The binder, a nanobody, covers a patch of helices and loops on an HNH domain-containing protein from Clostridium. This surface mixes greasy side chains with charged ones and includes the target's C-terminal tail.

Target sequence: MKKCRVCGRSSGVELHHIVKRSQCRAMIKAPINHIYLCSDCHRGTKGVHGREGHALDIQLKLALQKELFKLFNKEYYHKDEIEQLLRIDRKDVDMLVKTLRWQQEGYEKIDIIRMCMGGILYSK

Starting nanobody: QVQLVESGGGLVQVGGSLRLSCVVSGSVKNLVYMGWYRQAPGKRREMVADIIFEESTNYAGSVKGRFTISRDNAKKTSYLQMNNVKPEDTGVYYCRLITRNSYWGQGTQVTVSS

The predicted pose of the binder on its target:
């Protein structure tokens, strides 16, 4: 049963991508980037797309960022590990890390996470 | 424009202590990630310690228990306290800030002598 991430309501929920396609295309299919919001929390005045929605948008991005830090708990990852952890295909992984420096140990955790967030790290 | 300036490097005896500082200048409001990296002669640059958010710290195994990272958000400064230094700690130490971009300092040399 899909429930609104913000208020817990079950009716009228819509899929919301926390990190948008314009921010990180590689994350569109990543389940960790998917939440459901009721129409009020999605498009209402204080909803994530509403006129006063910036605070909620930042809150959702901070929550996603924290979940990514839990998911990526080693210092380095190879592409196949990123693929399995985010549940995205290799084409998306290649796009995600295309600007990152490769090391023998793999890609560094902090760089993977910031790319997932659209190239930045959010703060409270 | 954002600049990171390291200081506090130099010569230190084996078993001694040294404190590195990294001051961030420019229009930067979100100091989410600050890290210290080092590059020894003939080796790749490696993470030594980082601090994420205000209190979440991580350390490379080779320095755990000997080095401590801290930050002063008001001064936009990161510190690396290096205790009980070893010859293998010799190298150029770089600070790193991640916001919208990843920024690096120019580095400060630490040389551990016997």

Every structure here is computed, and each mutation's effect is read from a prediction rather than measured. Numbering runs sequentially along each chain, not by an antibody scheme. Mutations are always in the nanobody, and each mutant builds on the best design so far, initially the starting sequence.

Q: Arg100 in CDR3 rests against the target's Ile120. What does Arg100Ile do?

A: Predicted affinity falls sharply, and the nanobody can no longer be placed reliably. A greasy neighbour evidently does not guarantee that a greasy replacement will fit; arginine's reach or charge may matter.

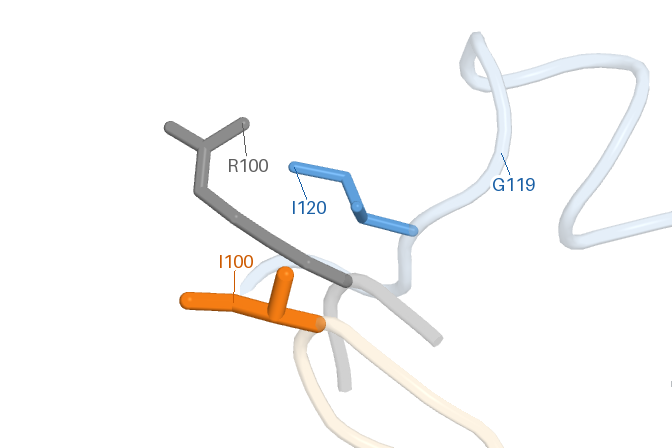
Arg100Ile beside Gly119 and Ile120, with the old side chain gray, the new one orange and target residues blue. The close-ups each come from a single predicted structure, whose polar contacts are dashed; some don't hold up in repeat predictions, and the text doesn't count them.

Q: Asn58 in CDR2 only grazes the target's Lys109. How does Asn58Pro fare?

A: It ranks worse, with no dependable pose. Proline lacks a backbone NH and may disturb the strand here.

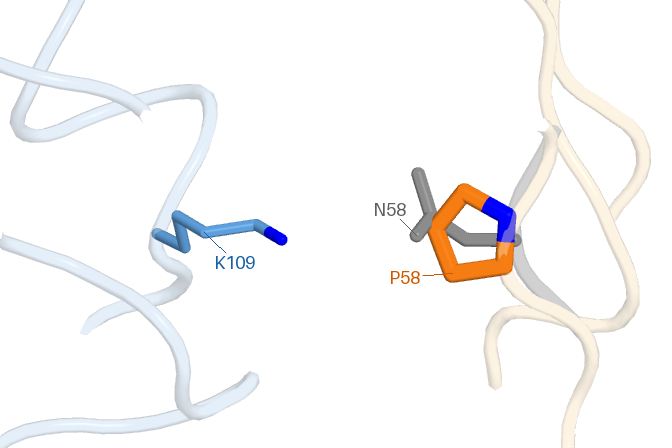
Asn58Pro near the target's Lys109.

Q: Phe53 in CDR2 brushes the target's Gln65 and Tyr122, and Ser102 in CDR3 brushes its Arg114. What about Phe53Trp with Ser102Arg?

A: Computed binding goes down, and the pose becomes uncertain. Arg102 might repel Arg114, but either mutation could be responsible.

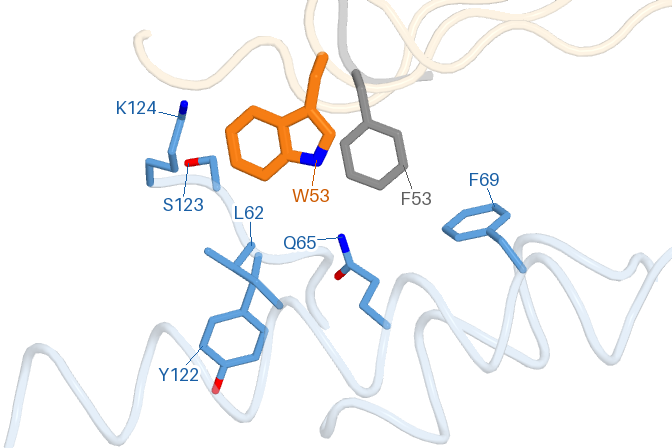
Phe53Trp among target residues including Gln65, Phe69 and Tyr122.

Q: In CDR3, Arg96 forms salt bridges with the target's Glu108 and Asp111, close to the like-charged Arg114. Ile98 packs against Ile110, Arg114 and Leu121. What follows from Arg96His plus Ile98Trp?

A: The ranking is about the same, so neither is kept. In a different pose, His96 just reaches Ile110 while Trp98 retains isoleucine's partners. The larger ring may offset the lost salt bridges.

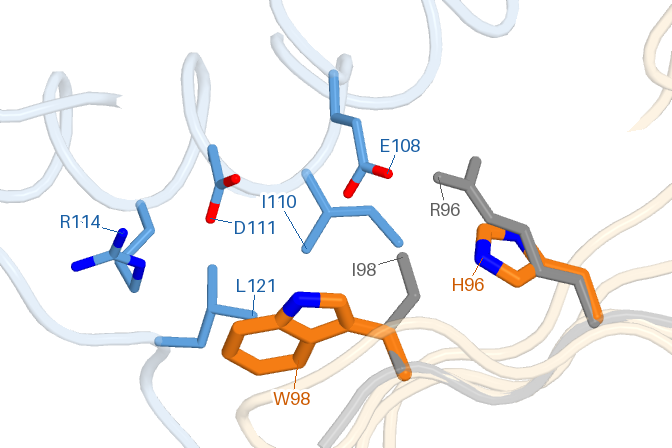
Arg96His and Ile98Trp near the target's Glu108, Ile110 and Leu121, with the old binder overlaid on the new pose.

Q: Val32 in CDR1 lies against Leu121, Tyr122 and Ser123 of the target's tail. What does Val32Pro bring?

A: It is predicted to stabilize the complex and becomes the best design so far. Pro32 keeps Leu121 and Ser123. Asn30 loses its hold on Ser123, but Phe53 gains the target's Leu62 and Lys124, and framework Arg44 hydrogen-bonds to its Gln104. Proline may stiffen CDR1 in a useful shape.

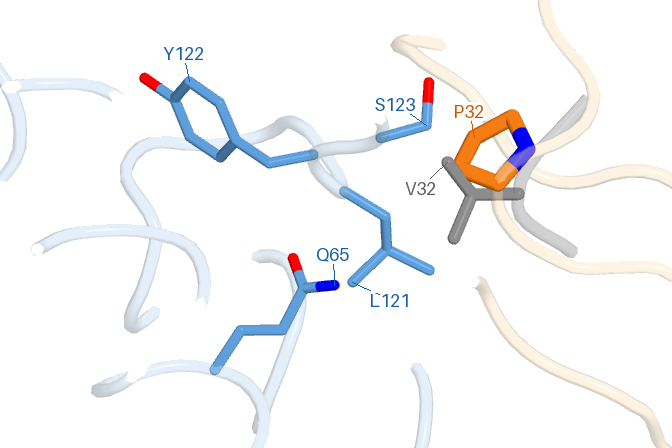
Val32Pro beside the target's Leu121, Tyr122 and Ser123.

Q: Pro32 now touches the target's Leu121 and Ser123, and Phe53 its Leu62, Ser123 and Lys124. What if Pro32Ala and Phe53Gly shrink both?

A: Computed binding holds roughly level, and Pro32 and Phe53 stay. Ala32 packs along the tail, Gly53 hardly reaches it, and several polar contacts elsewhere disappear. The contacts do not explain this tolerance.

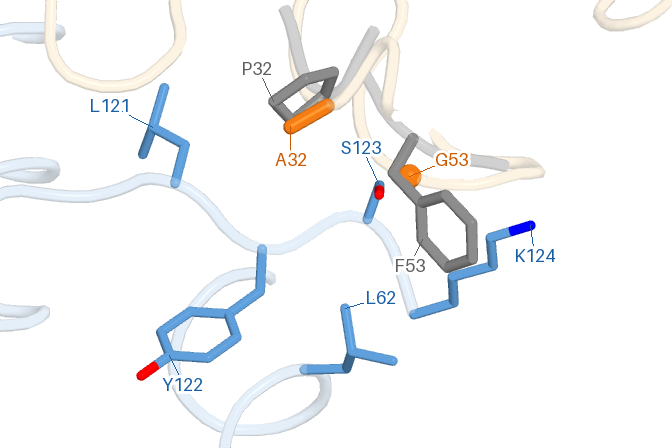
Pro32Ala and Phe53Gly near the target's Leu62 and Leu121 to Lys124.

Q: Tyr33 in CDR1 sits on the target's Ile110 and Leu121. How does Tyr33His compare?

A: Predicted affinity is lower. Histidine touches the same residues, but its smaller, more polar ring probably covers them less well.

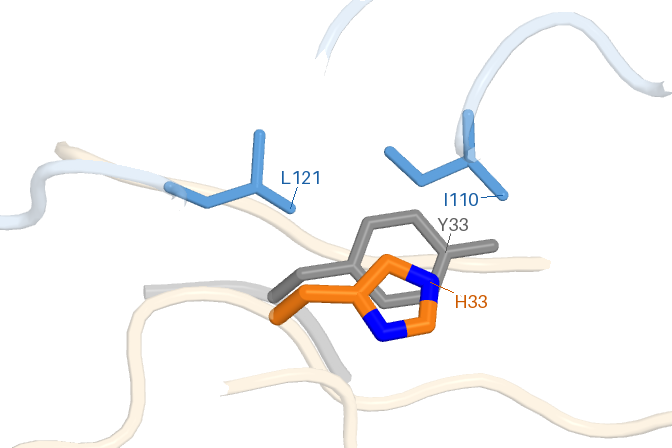
Tyr33His against the target's Ile110 and Leu121.

Q: Phe53 meets the target's Leu62, Ser123 and Lys124, while neighbouring Glu54 has no steady partner. What happens with Phe53Trp and Glu54Asp?

A: Predicted affinity increases greatly, and both are carried forward. Trp53 lies along the helix bearing Leu62, Gln65, Lys66 and Phe69. Asp54 forms a salt bridge with Lys66, which also gains a hydrogen bond from the nanobody's Ser56. The shorter acid may position its charge better, though this mutant alone cannot divide the credit.

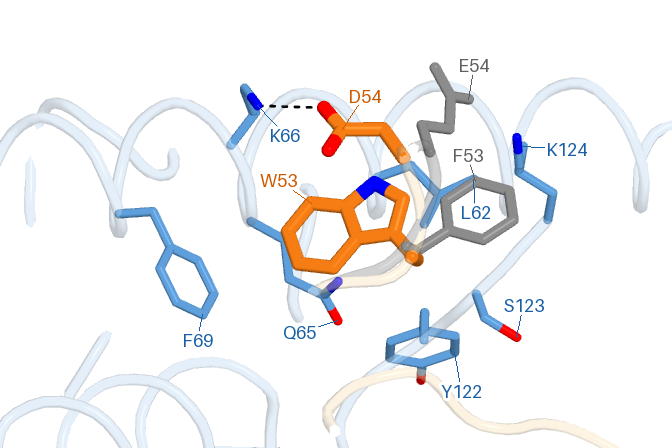
Phe53Trp and Glu54Asp beside the target's Leu62, Gln65, Lys66 and Phe69.

Q: Leu31 in CDR1 skims the target's Ser123, and Arg96 pairs with its Glu108 and Asp111. How do Leu31Tyr and Arg96Ile do?

A: The mutant ranks worse. Tyr31 still only skims Ser123, and Ile96 finds no lasting partner. Framework contacts with the target's Tyr76 appear, but losing Arg96's salt bridges, and Arg44's with the target's Glu105, plausibly costs more.

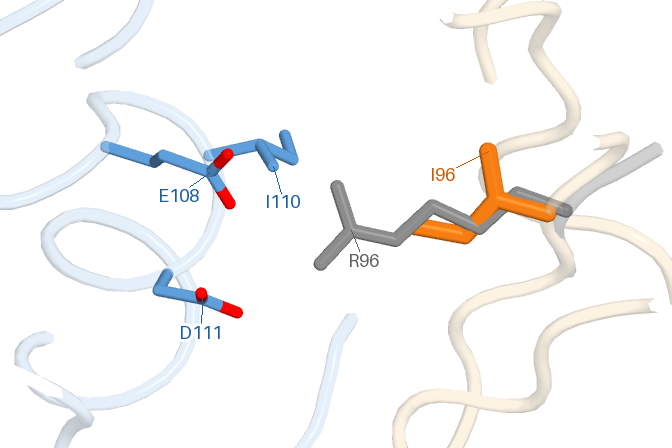
Arg96Ile near the target's Glu108, Ile110 and Asp111.

Q: Asn30 in CDR1 lightly touches the target's Ser123 and Lys124, and Asp54 pairs with its Lys66. What comes of Asn30Leu with Asp54Ser?

A: Computed binding goes down steeply, leaving no trustworthy pose. Serine cannot supply the salt bridge, a likely cost, though Leu30 may contribute.

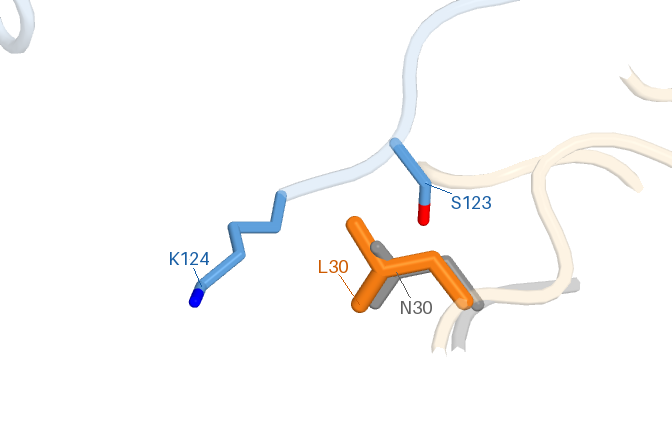
Asn30Leu beside the target's Ser123 and Lys124.

Q: With Asn30 at that same light contact, what does Asn30Ser do alone?

A: Predicted affinity is essentially unchanged, and Asn30 stays. Ser30 hydrogen-bonds to the target's Ser123, but such a bond at the rim may merely replace one to water.

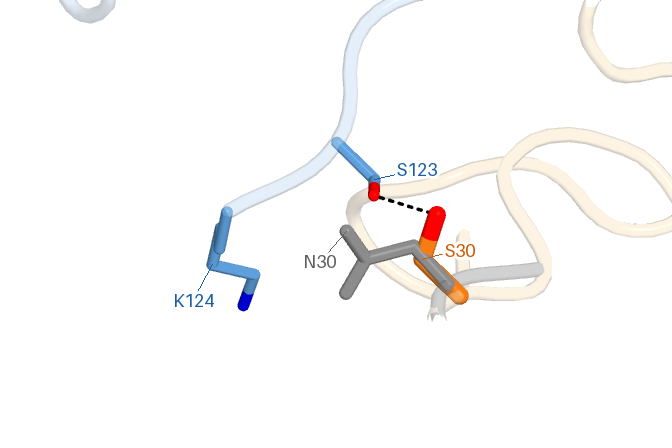
Asn30Ser beside the target's Ser123 and Lys124.

Q: Trp53 covers the target's Leu62, Gln65, Lys66, Phe69 and Ser123. What does the reversion Trp53Phe do?

A: It ranks better and is kept, although Arg96 loses its bridge to the target's Asp111. Phenylalanine reaches the same partners, perhaps fitting more comfortably. The design now differs from the Val32Pro mutant only by Glu54Asp, so that mutation is a predicted gain by itself.

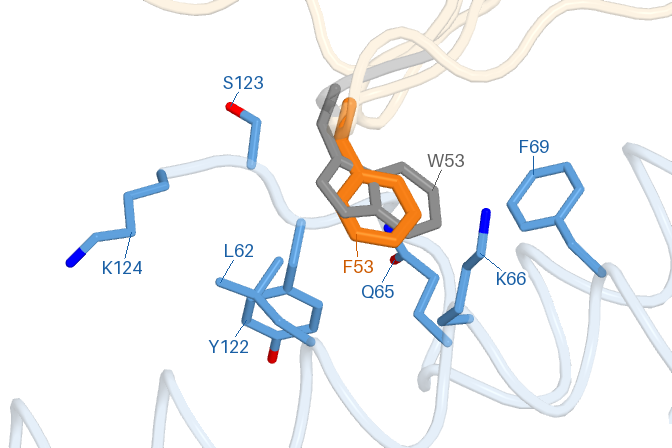
Trp53Phe against the target's Leu62, Gln65, Lys66 and Phe69.

Q: Tyr33 rests on the target's Ile110 and Leu121, and Phe53 on the helix from Leu62 to Phe69. What about Tyr33Arg plus Phe53Leu?

A: The pair is predicted to destabilize the complex severely, and no reliable pose emerges. A charge against hydrophobic residues is a plausible cause, but both rings go at once.

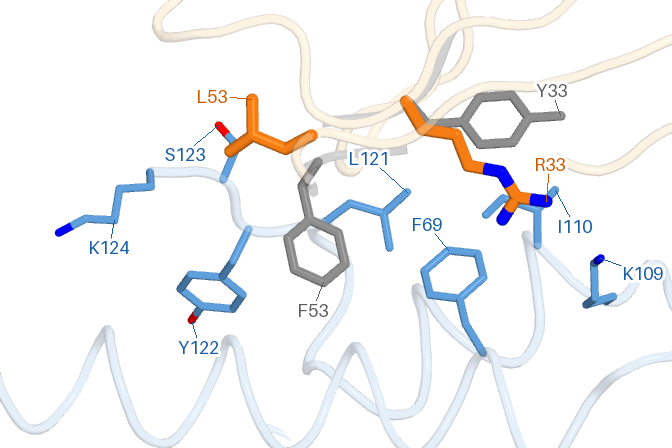
Tyr33Arg and Phe53Leu near the target's Phe69, Ile110 and Leu121, overlaid on the earlier design's pose.

Q: Arg96 pairs with the target's Glu108, and Arg100 leans on its Ile120. How do Arg96Tyr and Arg100Ile fare together?

A: Predicted affinity is far lower, and the placement is uncertain. Arg100Ile did much the same alone earlier, so this says little about Tyr96.

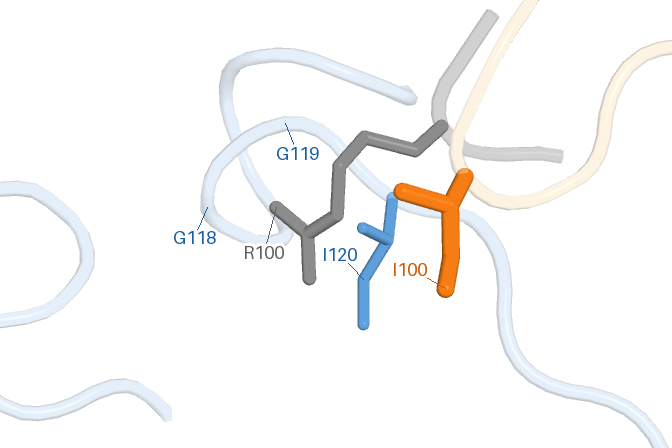
Arg100Ile beside the target's Gly118, Gly119 and Ile120.

Q: Ile98 packs against the target's Ile110 and Leu121, and Thr99 shares a backbone-to-backbone hydrogen bond with Leu121. What do Ile98Val and Thr99Asn change?

A: Computed binding goes up, making this the best design so far. Both positions keep those contacts, while Tyr33 trades Leu121 for the target's Phe69 and Phe53 leaves Ser123. CDR3 may settle more easily against the tail, but neither mutation is tested alone.

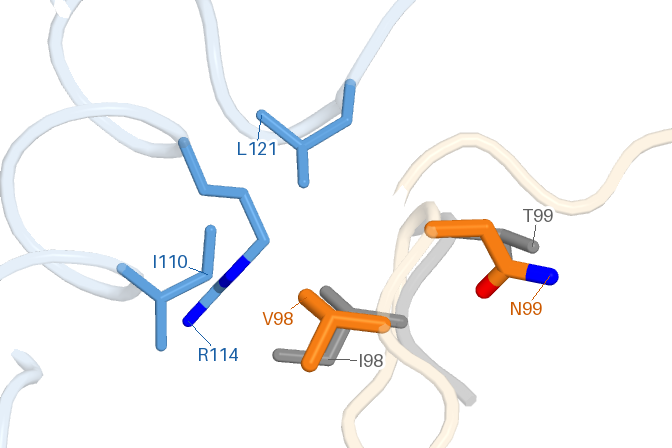
Ile98Val and Thr99Asn near the target's Ile110, Arg114 and Leu121.

Q: Phe53 lies along the target's Leu62, Gln65, Lys66 and Phe69, and Asn58 grazes its Glu75 and Lys109. What follows from Phe53Gln with Asn58Asp?

A: Predicted affinity decreases. Gln53 keeps Leu62 and hydrogen-bonds to Gln65, and Asp58 forms a salt bridge with Lys109. These gains apparently fail to repay the lost ring packing and Ser56's lost bond to Lys66.

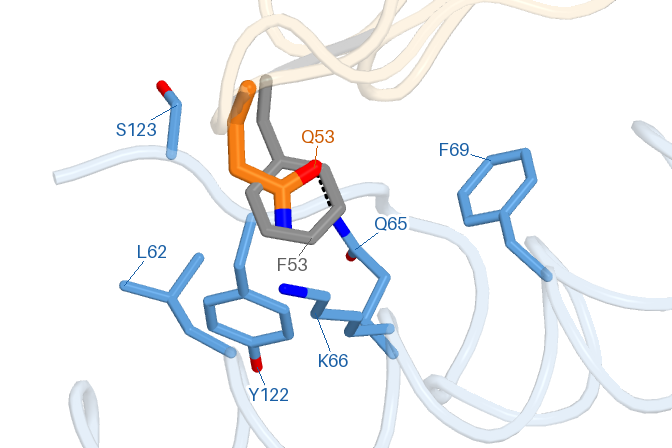
Phe53Gln beside the target's Leu62, Gln65, Lys66 and Phe69.

Q: Pro32 touches the target's Leu121, and Arg96 pairs with its Glu108. What is the effect of Pro32Thr and Arg96Gly?

A: The mutant ranks far worse. Thr32 packs against Leu121 and Ser123, but Gly96 has no steady contact, and Arg100's backbone bond to the target's Arg114 disappears. The missing salt bridge and looser loops could both contribute.

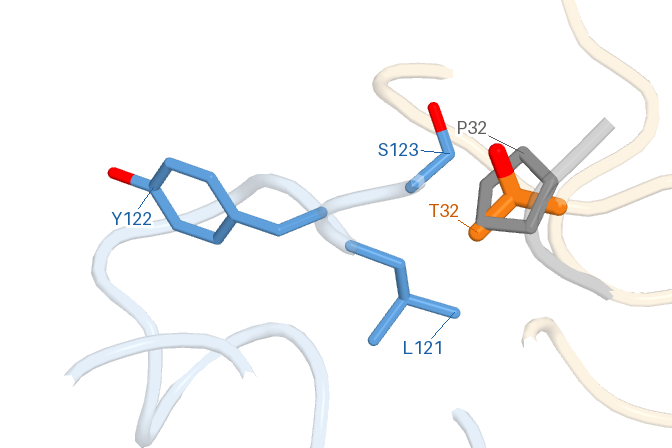
Pro32Thr beside the target's Leu121, Tyr122 and Ser123.

The best design overall carries Val32Pro, Glu54Asp, Ile98Val and Thr99Asn. It ranks far better than the start, with a confidently predicted interface.

Final nanobody: QVQLVESGGGLVQVGGSLRLSCVVSGSVKNLPYMGWYRQAPGKRREMVADIIFDESTNYAGSVKGRFTISRDNAKKTSYLQMNNVKPEDTGVYYCRLVNRNSYWGQGTQVTVSS

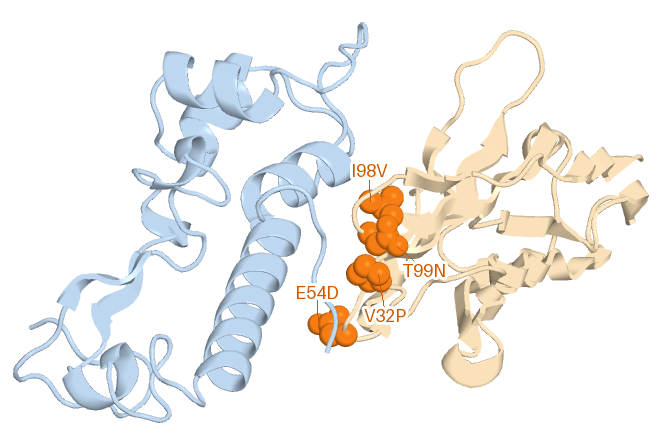
The final complex, with the target pale blue, the nanobody pale orange and side chains that differ from the start as orange spheres.

So what does this target want? Along its helix from Leu62 to Phe69, the predictions favor aspartate at nanobody position 54 to pair with Lys66, supported by Ser56, and phenylalanine at 53, although glycine there was tolerated alongside Ala32 before Asp54 arrived. Around the target's Ile110 and tail, they favor proline at 32, tyrosine at 33, and valine at 98 together with Asn99, whose backbone bonds to Leu121. They also favor keeping Arg100 against Ile120, while Arg96 and Arg44 meet the target's Glu108 and Glu105.

The predictions argue against isoleucine at 100, proline at 58 and histidine at 33. Replacing Arg96 looks risky too, since it broke even only as histidine with Trp98, in another pose. Finally, an extra hydrogen bond or salt bridge is not reliably a predicted gain, especially when it comes at the expense of existing packing.